# Reading side-chain swaps in a minibinder for a TonB C-terminal domain protein

The target, a TonB C-terminal domain-containing protein (possibly one domain of it) from a Gemmatimonadales bacterium: MGPGSGRGAGEGGAIRPPELRDLAFPFDNPPKELRGASLDVTFWVRMDGRVERYRVQPQITDRGYARKFDEVIRAFRFTPARAPDGSRIAGTTTVTFTLPGKRSS

The starting minibinder, 83 residues long: GRLSEREARELFRELREYFAEEFRRYRRGRGIKSWIVAMQRDANGRPILILFVRYRDRRGRIRTARFRVDNYSRRDLRALLRQ

The predicted pose of the binder on its target:
Amino acid sequence: MGPGSGRGAGEGGAIRPPELRDLAFPFDNPPKELRGASLDVTFWVRMDGRVERYRVQPQITDRGYARKFDEVIRAFRFTPARAPDGSRIAGTTTVTFTLPGKRSS
Amino acid sequence: GRLSEREARELFRELREYFAEEFRRYRRGRGIKSWIVAMQRDANGRPILILFVRYRDRRGRIRTARFRVDNYSRRDLRALLRQ
């Protein structure tokens, strides 16, 4: 099982997972049901550091927010995953974000 | 230090509250546009916490700074924010 890319845990892995480098994530005005929620976002990251696809849990059911979220997430940039020899490879990583809490409602 | 999953989630919440207060105090002097604390995993699957700060640099460009924050004291975190 590889490190950090969903290949395994607890081993001294030779593969370095993608690391989030750049984001423009708007945290204001989440829909009421998501205020204060933690979102687990799994990214499939290309060797050029761009997002190939992602999955978010819990799902965002508010259509307007989901559309904004999709635009923001696809603008994220990562360092690519690295093979043991340092070469760039595609990889996966999961990042958890907490949305603004109920105090801003 | 290495964190258990529960310890990491507790620290995640605490750091988010801490940075909300600190950035309210400091944002005027640094061109800070937004910030977030995120939890990621290292190569061994262990949680690490990263602060991302988007800011305008002196040339007017929007940049992102990244800081690992799960291993810093409160004093060290305050010093980071004054950069």
């Amino acid at each position: 099982m590889g490190p950090g890319s969903g290949r395994g845990a607890g081993e001294g892995g030779a593969i370095r997972p993608p690391e989030l480098r750049d984001l423009a994530f708007p945290f204001d005005n989440p829909p009421k049901e998501l205020r204060g929620a933690s979102l687990d976002v799994t990214f499939w990251v290309r060797m050029d550091g761009r997002v190939e696809r992602y999955r978010v849990q819990p799902q965002i059911t508010d259509r307007g927010y989901a559309r904004k979220f999709d635009e923001v997430i696809r603008a994220f940039r990562f360092t690519p995953a690295r093979a043991p020899d340092g070469s760039r490879i595609a990889g996966t990583t999961t990042v958890t974000f907490t949305l603004p809490g109920k105090r801003s409602s | 230090g290495r964190l258990s999953e529960r310890e990491a989630r507790e620290l995640f919440r605490e750091l988010r509250e801490y940075f909300a207060e600190e950035f309210r105090r400091y944002r005027r002097g640094r061109g800070i546009k937004s910030w977030i604390v995120a939890m990621q995993r290292d190569a061994n699957g262990r949680p690490i916490l990263i602060l991302f700060v988007r800011y305008r640099d002196r040339r007017g460009r929007i940049r992102t700074a990244r800081f690992r924050v799960d291993n810093y004291s409160r004093r060290d975190l305050r010093a980071l924010l004054r950069q």

The site joins two stretches of the target. One runs from A14 to F27, with a short strand at E19–D22, and the other is the strand T94–T98. At the start, binder M39 pairs its backbone with target T96, while binder F12, I36 and A38 gather around target F97. Binder F52 rests against target L20 and L23.

All structures and outcomes here are computed, by comparing predicted interfaces, and none is measured. Each round alters the parent sequence, meaning the best design so far.

## Round 1

What does Q40F, in the binder's first strand, do?

Prediction: It is predicted to diminish binding. Q40 lies against target V95, and with phenylalanine there the complex cannot be placed reliably. A rigid ring may fit less well than a flexible, polar side chain. The parent sequence stays.

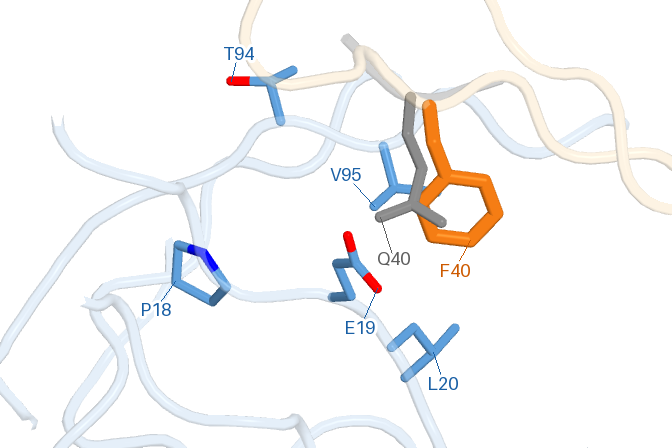
Q40F near target E19, L20 and V95, with the old side chain gray, the new one orange and target residues blue, as in every close-up. Here and below, any dashes link polar atoms that lie close in one sampled model; the text follows the consensus of the predictions, so the two can differ.

## Round 2

How do R16K in the first helix, R41F in the first strand and F52M in the second strand fare together?

Prediction: Predicted binding holds level. Binder K16 keeps arginine's contact with target T98 and adds a hydrogen bond to the backbone of target G36. Position 41 remains marginal, and binder M52 reaches target F25 as well as L20 and L23. The binder shifts, so its Q40 gains hydrogen bonds to target T93 and the P18 backbone, while its T64 loses one to target D22. Gains and losses may cancel, and nothing is kept.

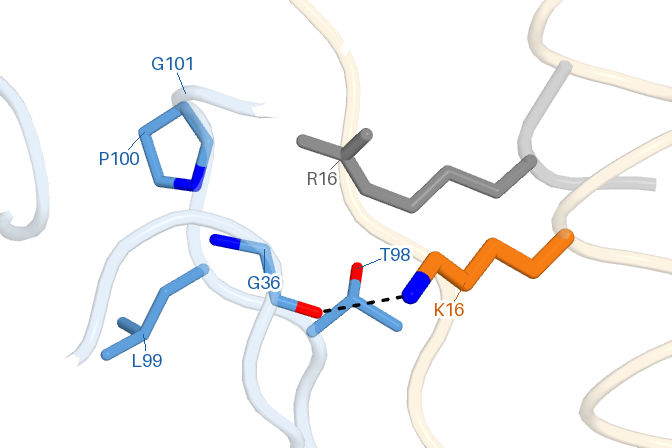
R16K with target G36, T98 and L99.

## Round 3

What follows from reversing a charge in the first helix with R16E?

Prediction: The swap is predicted to boost binding. Arginine and glutamate both lean on target T98, so the contacts do not explain the gain. A negative charge may suit the surroundings better, though no new salt bridge appears. E16 joins the parent sequence.

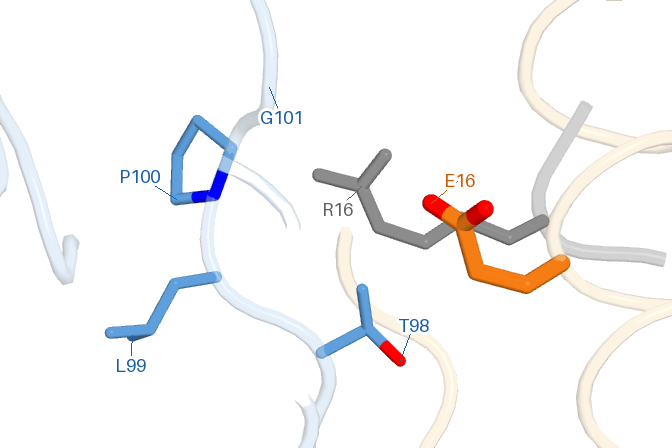
R16E beside target T98, L99 and P100.

## Round 4

Does I36L, in the first strand, matter?

Prediction: A boost in binding is predicted. Binder I36 touches target F25, F27 and F97, whereas leucine touches only F25 and F97. Both side chains are hydrophobic, as suits an aromatic patch. Leucine branches farther from the backbone and may settle more comfortably, but the contacts alone give no reason for the gain. L36 is carried forward.

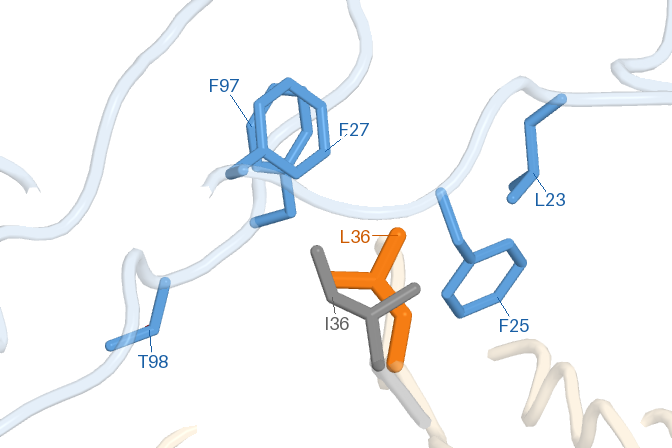
I36L among target F25, F27 and F97.

## Round 5

What happens when the first strand takes L36Y, V37I and R41N?

Prediction: The combination is predicted to diminish binding sharply, and no dependable arrangement of the complex emerges. In the parent sequence, L36 sits against target F25 and F97, while V37 and R41 only graze the target. A bulky tyrosine could crowd the aromatic patch, but the three swaps cannot be separated. All are dropped.

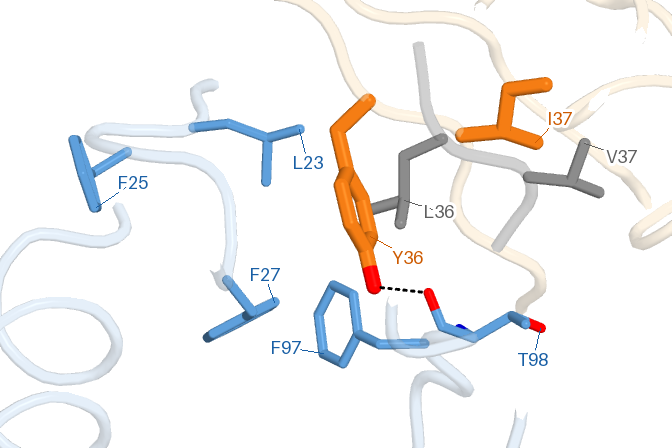
L36Y and V37I, with target F25, F27 and F97.

## Round 6

What is the effect of D42E, which lengthens an acidic side chain in the first strand?

Prediction: It is expected to diminish binding. Aspartate and glutamate each just brush target P17, so the contacts leave the loss unexplained. The parent sequence keeps D42.

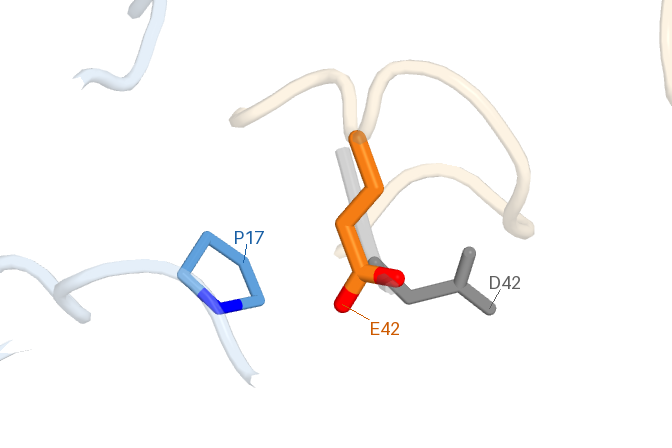
D42E next to target P17.

## Round 7

How does the binder respond to F12G in the first helix, D42F in the first strand and R66F in the third?

Prediction: Together they are predicted to diminish binding. Binder F12 covers target T96 and F97, but glycine has no side chain and only skims T98. The new rings at 42 and 66 meet target P17 and L23, respectively.

The binder also moves. Its V37 pairs backbones with target T98 and its S34 hydrogen-bonds to target D28, but its M39 stops resting on target T96 and its E5 nears the like-charged target D40. Losing the F12 ring is a plausible cost, though it is not isolated. The set is discarded.

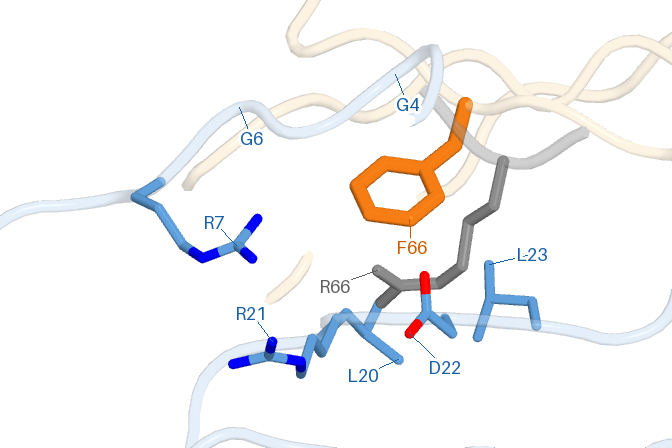
R66F near target L20, R21 and L23, with the old binder laid onto the new pose.

## Round 8

What comes of R54L, in the second strand?

Prediction: Binding is predicted to stay essentially unchanged. Binder R54 lies on target F25, and leucine touches both F25 and L23. A nonpolar side chain is a natural match for those residues, yet the added contact brings no clear gain. The parent sequence stands.

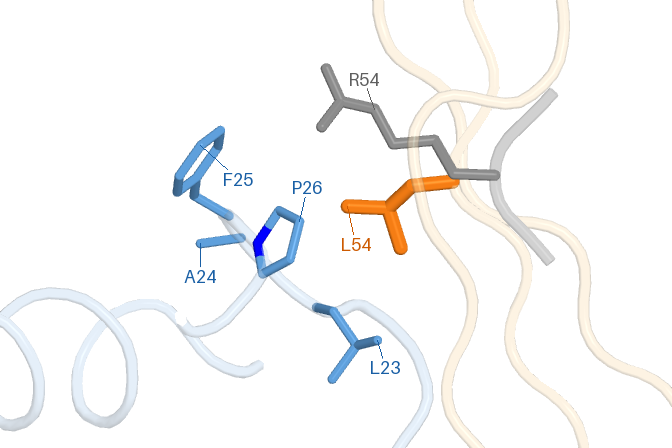
R54L facing target L23, A24 and F25.

## Round 9

Where do E16K in the first helix, L36K in the first strand and R66A in the third lead?

Prediction: They are predicted to diminish binding greatly, leaving the binder without a trustworthy position on the target. E16K reverses the charge adopted beside target T98. L36K puts a charge where leucine meets target F25 and F97, which is probably costly. R66A trims a side chain that only grazes target L20. No single swap can be blamed, and none is retained.

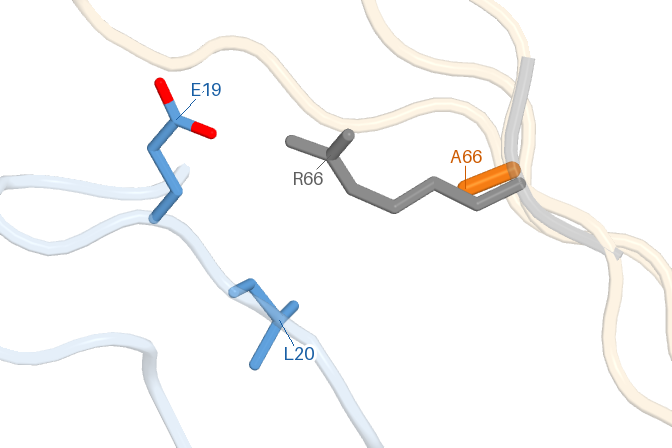
R66A near target E19 and L20, with the variant laid onto the earlier design's pose.

## Round 10

What about F23V in the first helix, V37I in the first strand and Y72P in a loop?

Prediction: This set is expected to diminish binding. Binder positions 23 and 72 make no lasting target contact before or after. Position 37 stays at the fringe of target T96 and F97, now skimming T98 too, and binder A38 gains contact with target F97. None of this explains the decline, though a smaller helix residue or a new proline could disturb the binder's own fold. The parent sequence is unchanged.

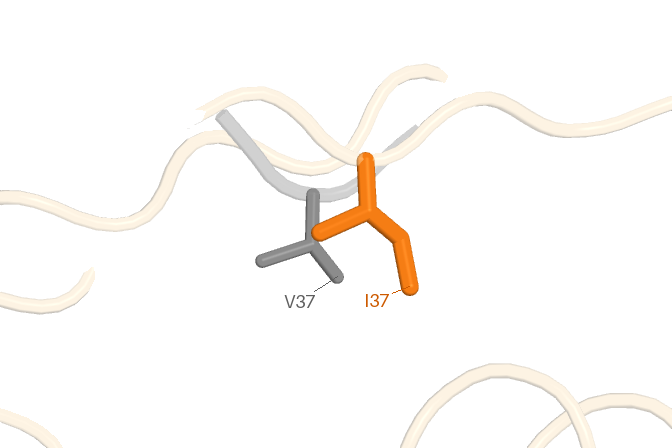
V37I, with no target residue close enough to draw.

## Round 11

How does A38T in the first strand combine with F52Y and R54L in the second?

Prediction: The trio is predicted to boost binding strongly. Binder T38 sits against target V95, which alanine hardly reaches. Binder Y52 keeps phenylalanine's contacts with target L20, R21 and L23, and its hydroxyl allows a hydrogen bond to the L20 backbone. Binder L54 spreads across target L23, A24, F25 and P26, where arginine meets only F25.

Nearby, binder S34 and L36 leave target F25 for P26 and F27, respectively, and binder I50 meets target E19. R54L alone was neutral in round 8, which suggests that the gain needs one or both of the other swaps. All three enter the parent sequence.

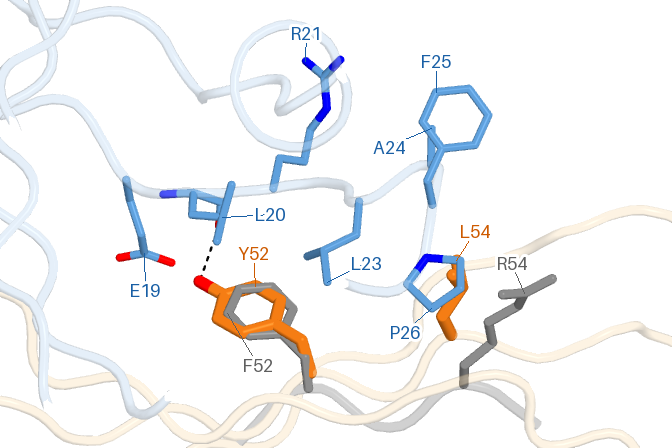
F52Y and R54L along target L20, R21, L23, A24, F25 and P26.

## Round 12

What does the loop swap N44R do?

Prediction: No real change in binding is predicted. Neither side chain holds a steady contact with the target, so the added charge seems to find no partner. N44 stays.

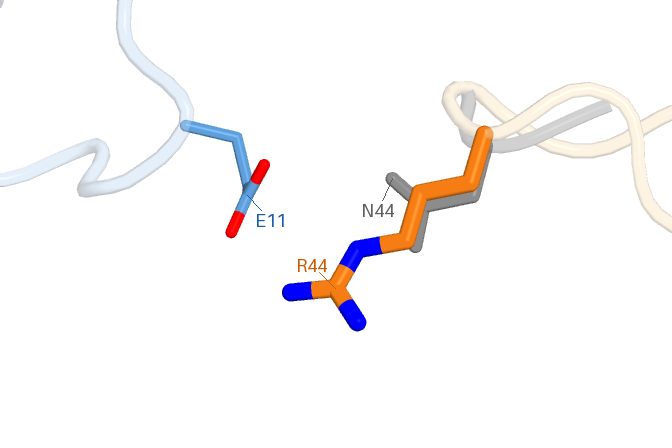
N44R with target E11.

## Round 13

What results from L3M near the N-terminus, Y52F in the second strand and L77V in the second helix?

Prediction: These swaps are predicted to diminish binding. Without its hydroxyl, binder residue 52 loses the hydrogen bond to the target L20 backbone, along with its R21 contact. Binder I50 leaves target E19, and binder L54 leaves target L23 and A24, although binder R9 gains a salt bridge with target D40.

Positions 3 and 77 have no steady target contact, making Y52F the likeliest cause, though effects on the fold remain possible. The parent sequence is retained.

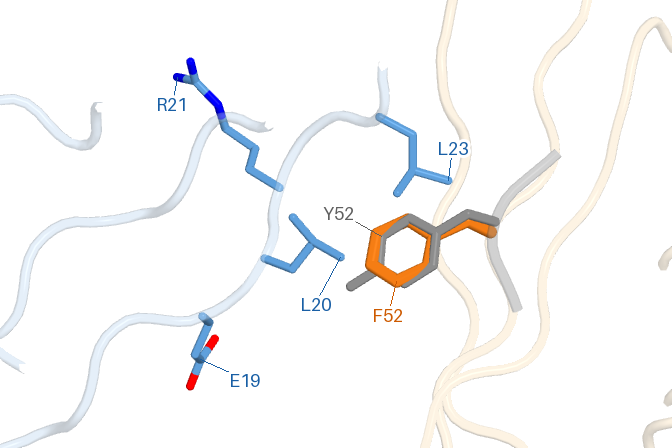
Y52F beside target L20, R21 and L23.

## Round 14

How does I50L, in the second strand, compare?

Prediction: Predicted binding is about even. Both isomers rest against target E19, so the branching pattern appears to matter little here. I50 remains.

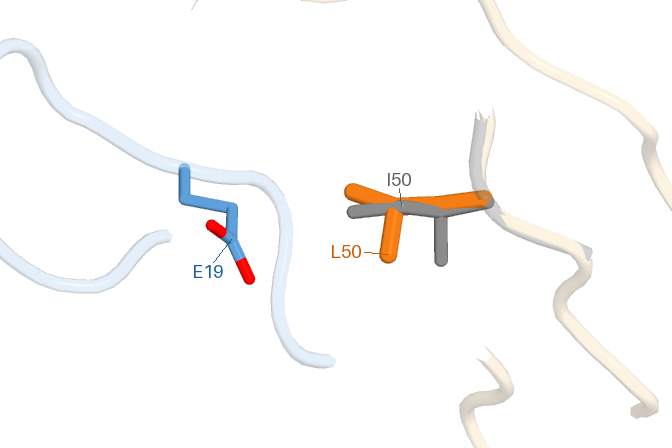
I50L next to target E19.

## Round 15

What does V37I, in the first strand, do by itself?

Prediction: It is predicted to diminish binding. Binder V37 lightly touches target T96, F97 and T98, and isoleucine grazes just T96 and F97. So small a difference hardly explains the result. Still, the swap may have contributed to the losses in rounds 5 and 10. Valine is kept.

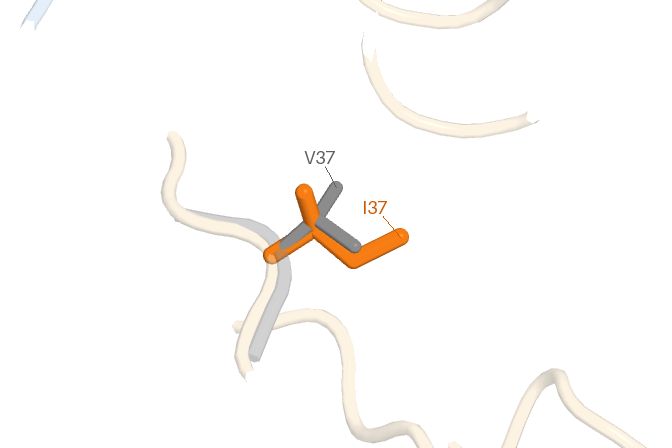
V37I, with no target residue near enough to be shown.

## Round 16

How does Q40F fare in the first strand of the current parent sequence?

Prediction: It is expected to diminish binding severely. Binder Q40 now hydrogen-bonds to the target L20 backbone while touching V95. Phenylalanine lies against target V95 and E19 but cannot supply that bond. Binder A43 also loses target R16, and binder I50 loses target E19. Taken with round 1, this suggests that the position suits a slender polar side chain better than a ring. Q40 stays.

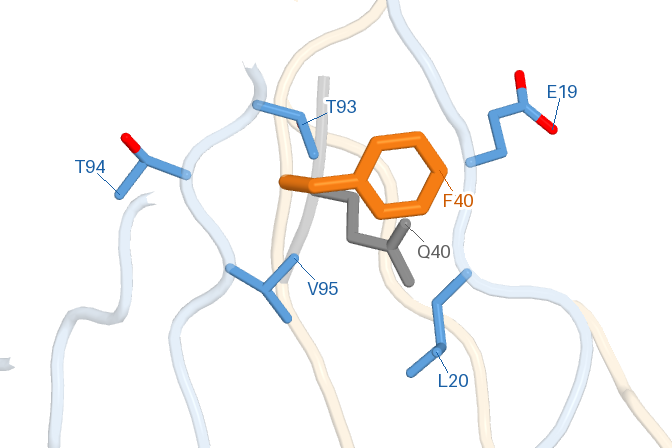
Q40F among target E19, L20 and V95.

## Round 17

What happens when R46Q removes a charge from the second strand?

Prediction: The swap is predicted to be neutral for binding. Neither residue engages the target consistently, which probably explains the tolerance. The parent sequence keeps R46.

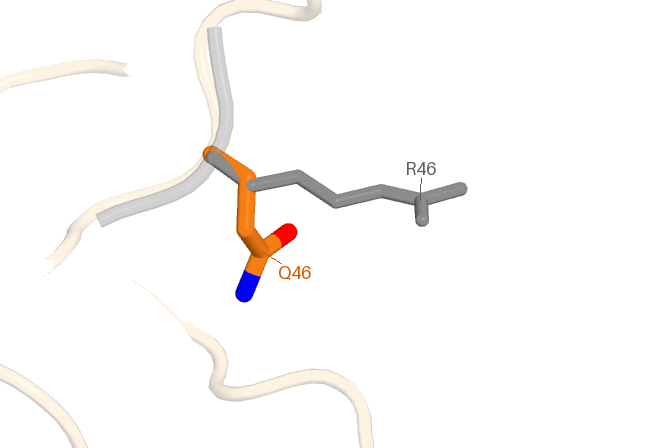
R46Q, with no target residue within drawing range.

## Round 18

What is the effect of A43E, in a binder loop?

Prediction: Modelled binding barely moves. Alanine and glutamate both touch target R16. Opposite charges might be expected to pair, but no salt bridge appears, and the swap is not adopted.

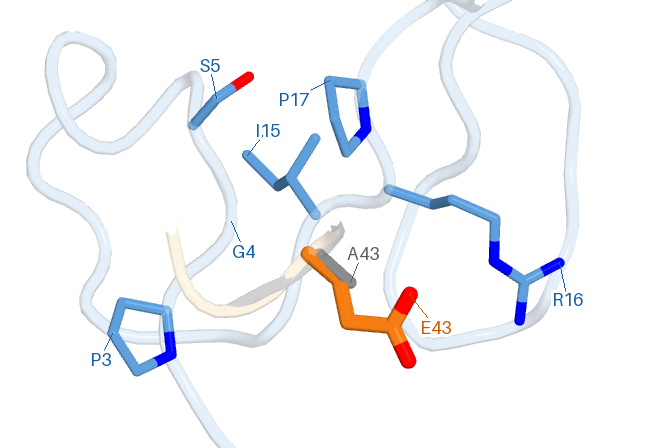
A43E near target I15, R16 and P17.

## What this target wants from a binder

The best design comes from round 11. It carries R16E, I36L, A38T, F52Y and R54L, has a confidently modelled interface, and is predicted to bind far better than the start.

Its sequence: GRLSEREARELFRELEEYFAEEFRRYRRGRGIKSWLVTMQRDANGRPILILYVLYRDRRGRIRTARFRVDNYSRRDLRALLRQ

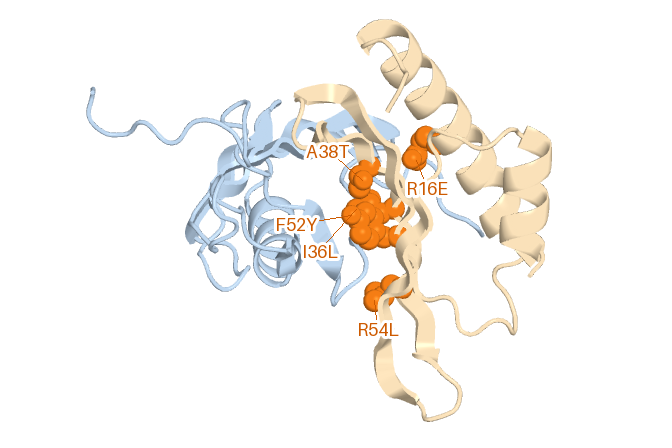
The whole final complex, with the target pale blue, the binder pale orange and side chains that differ from the start as orange spheres.

Along the target's T94–T98 strand, the predictions favor backbone pairing between binder M39 and target T96, with binder F12 covering target T96 and F97. Threonine at binder position 38 meets target V95, and glutamate is preferred to arginine at position 16, beside target T98.

For the target's hydrophobic patch, they favor leucine at binder position 36, against L23, F27 and F97. Leucine at 54 covers target L23 through P26, though it was neutral alone. The target L20 backbone appears to want hydrogen-bonding partners, supplied by binder Q40 and Y52. At the edge, binder T64 hydrogen-bonds to the target L23 backbone and binder R66 forms a salt bridge with target E19, but neither was tested singly.

The predictions argue against phenylalanine at binder position 40, isoleucine at 37 and glutamate at 42. Glycine at 12, tyrosine or lysine at 36 and a return to phenylalanine at 52 also look unfavorable, although each was tried only alongside other swaps. Binder positions 43, 44, 46 and 50 tolerate the swaps tried, with no predicted gain.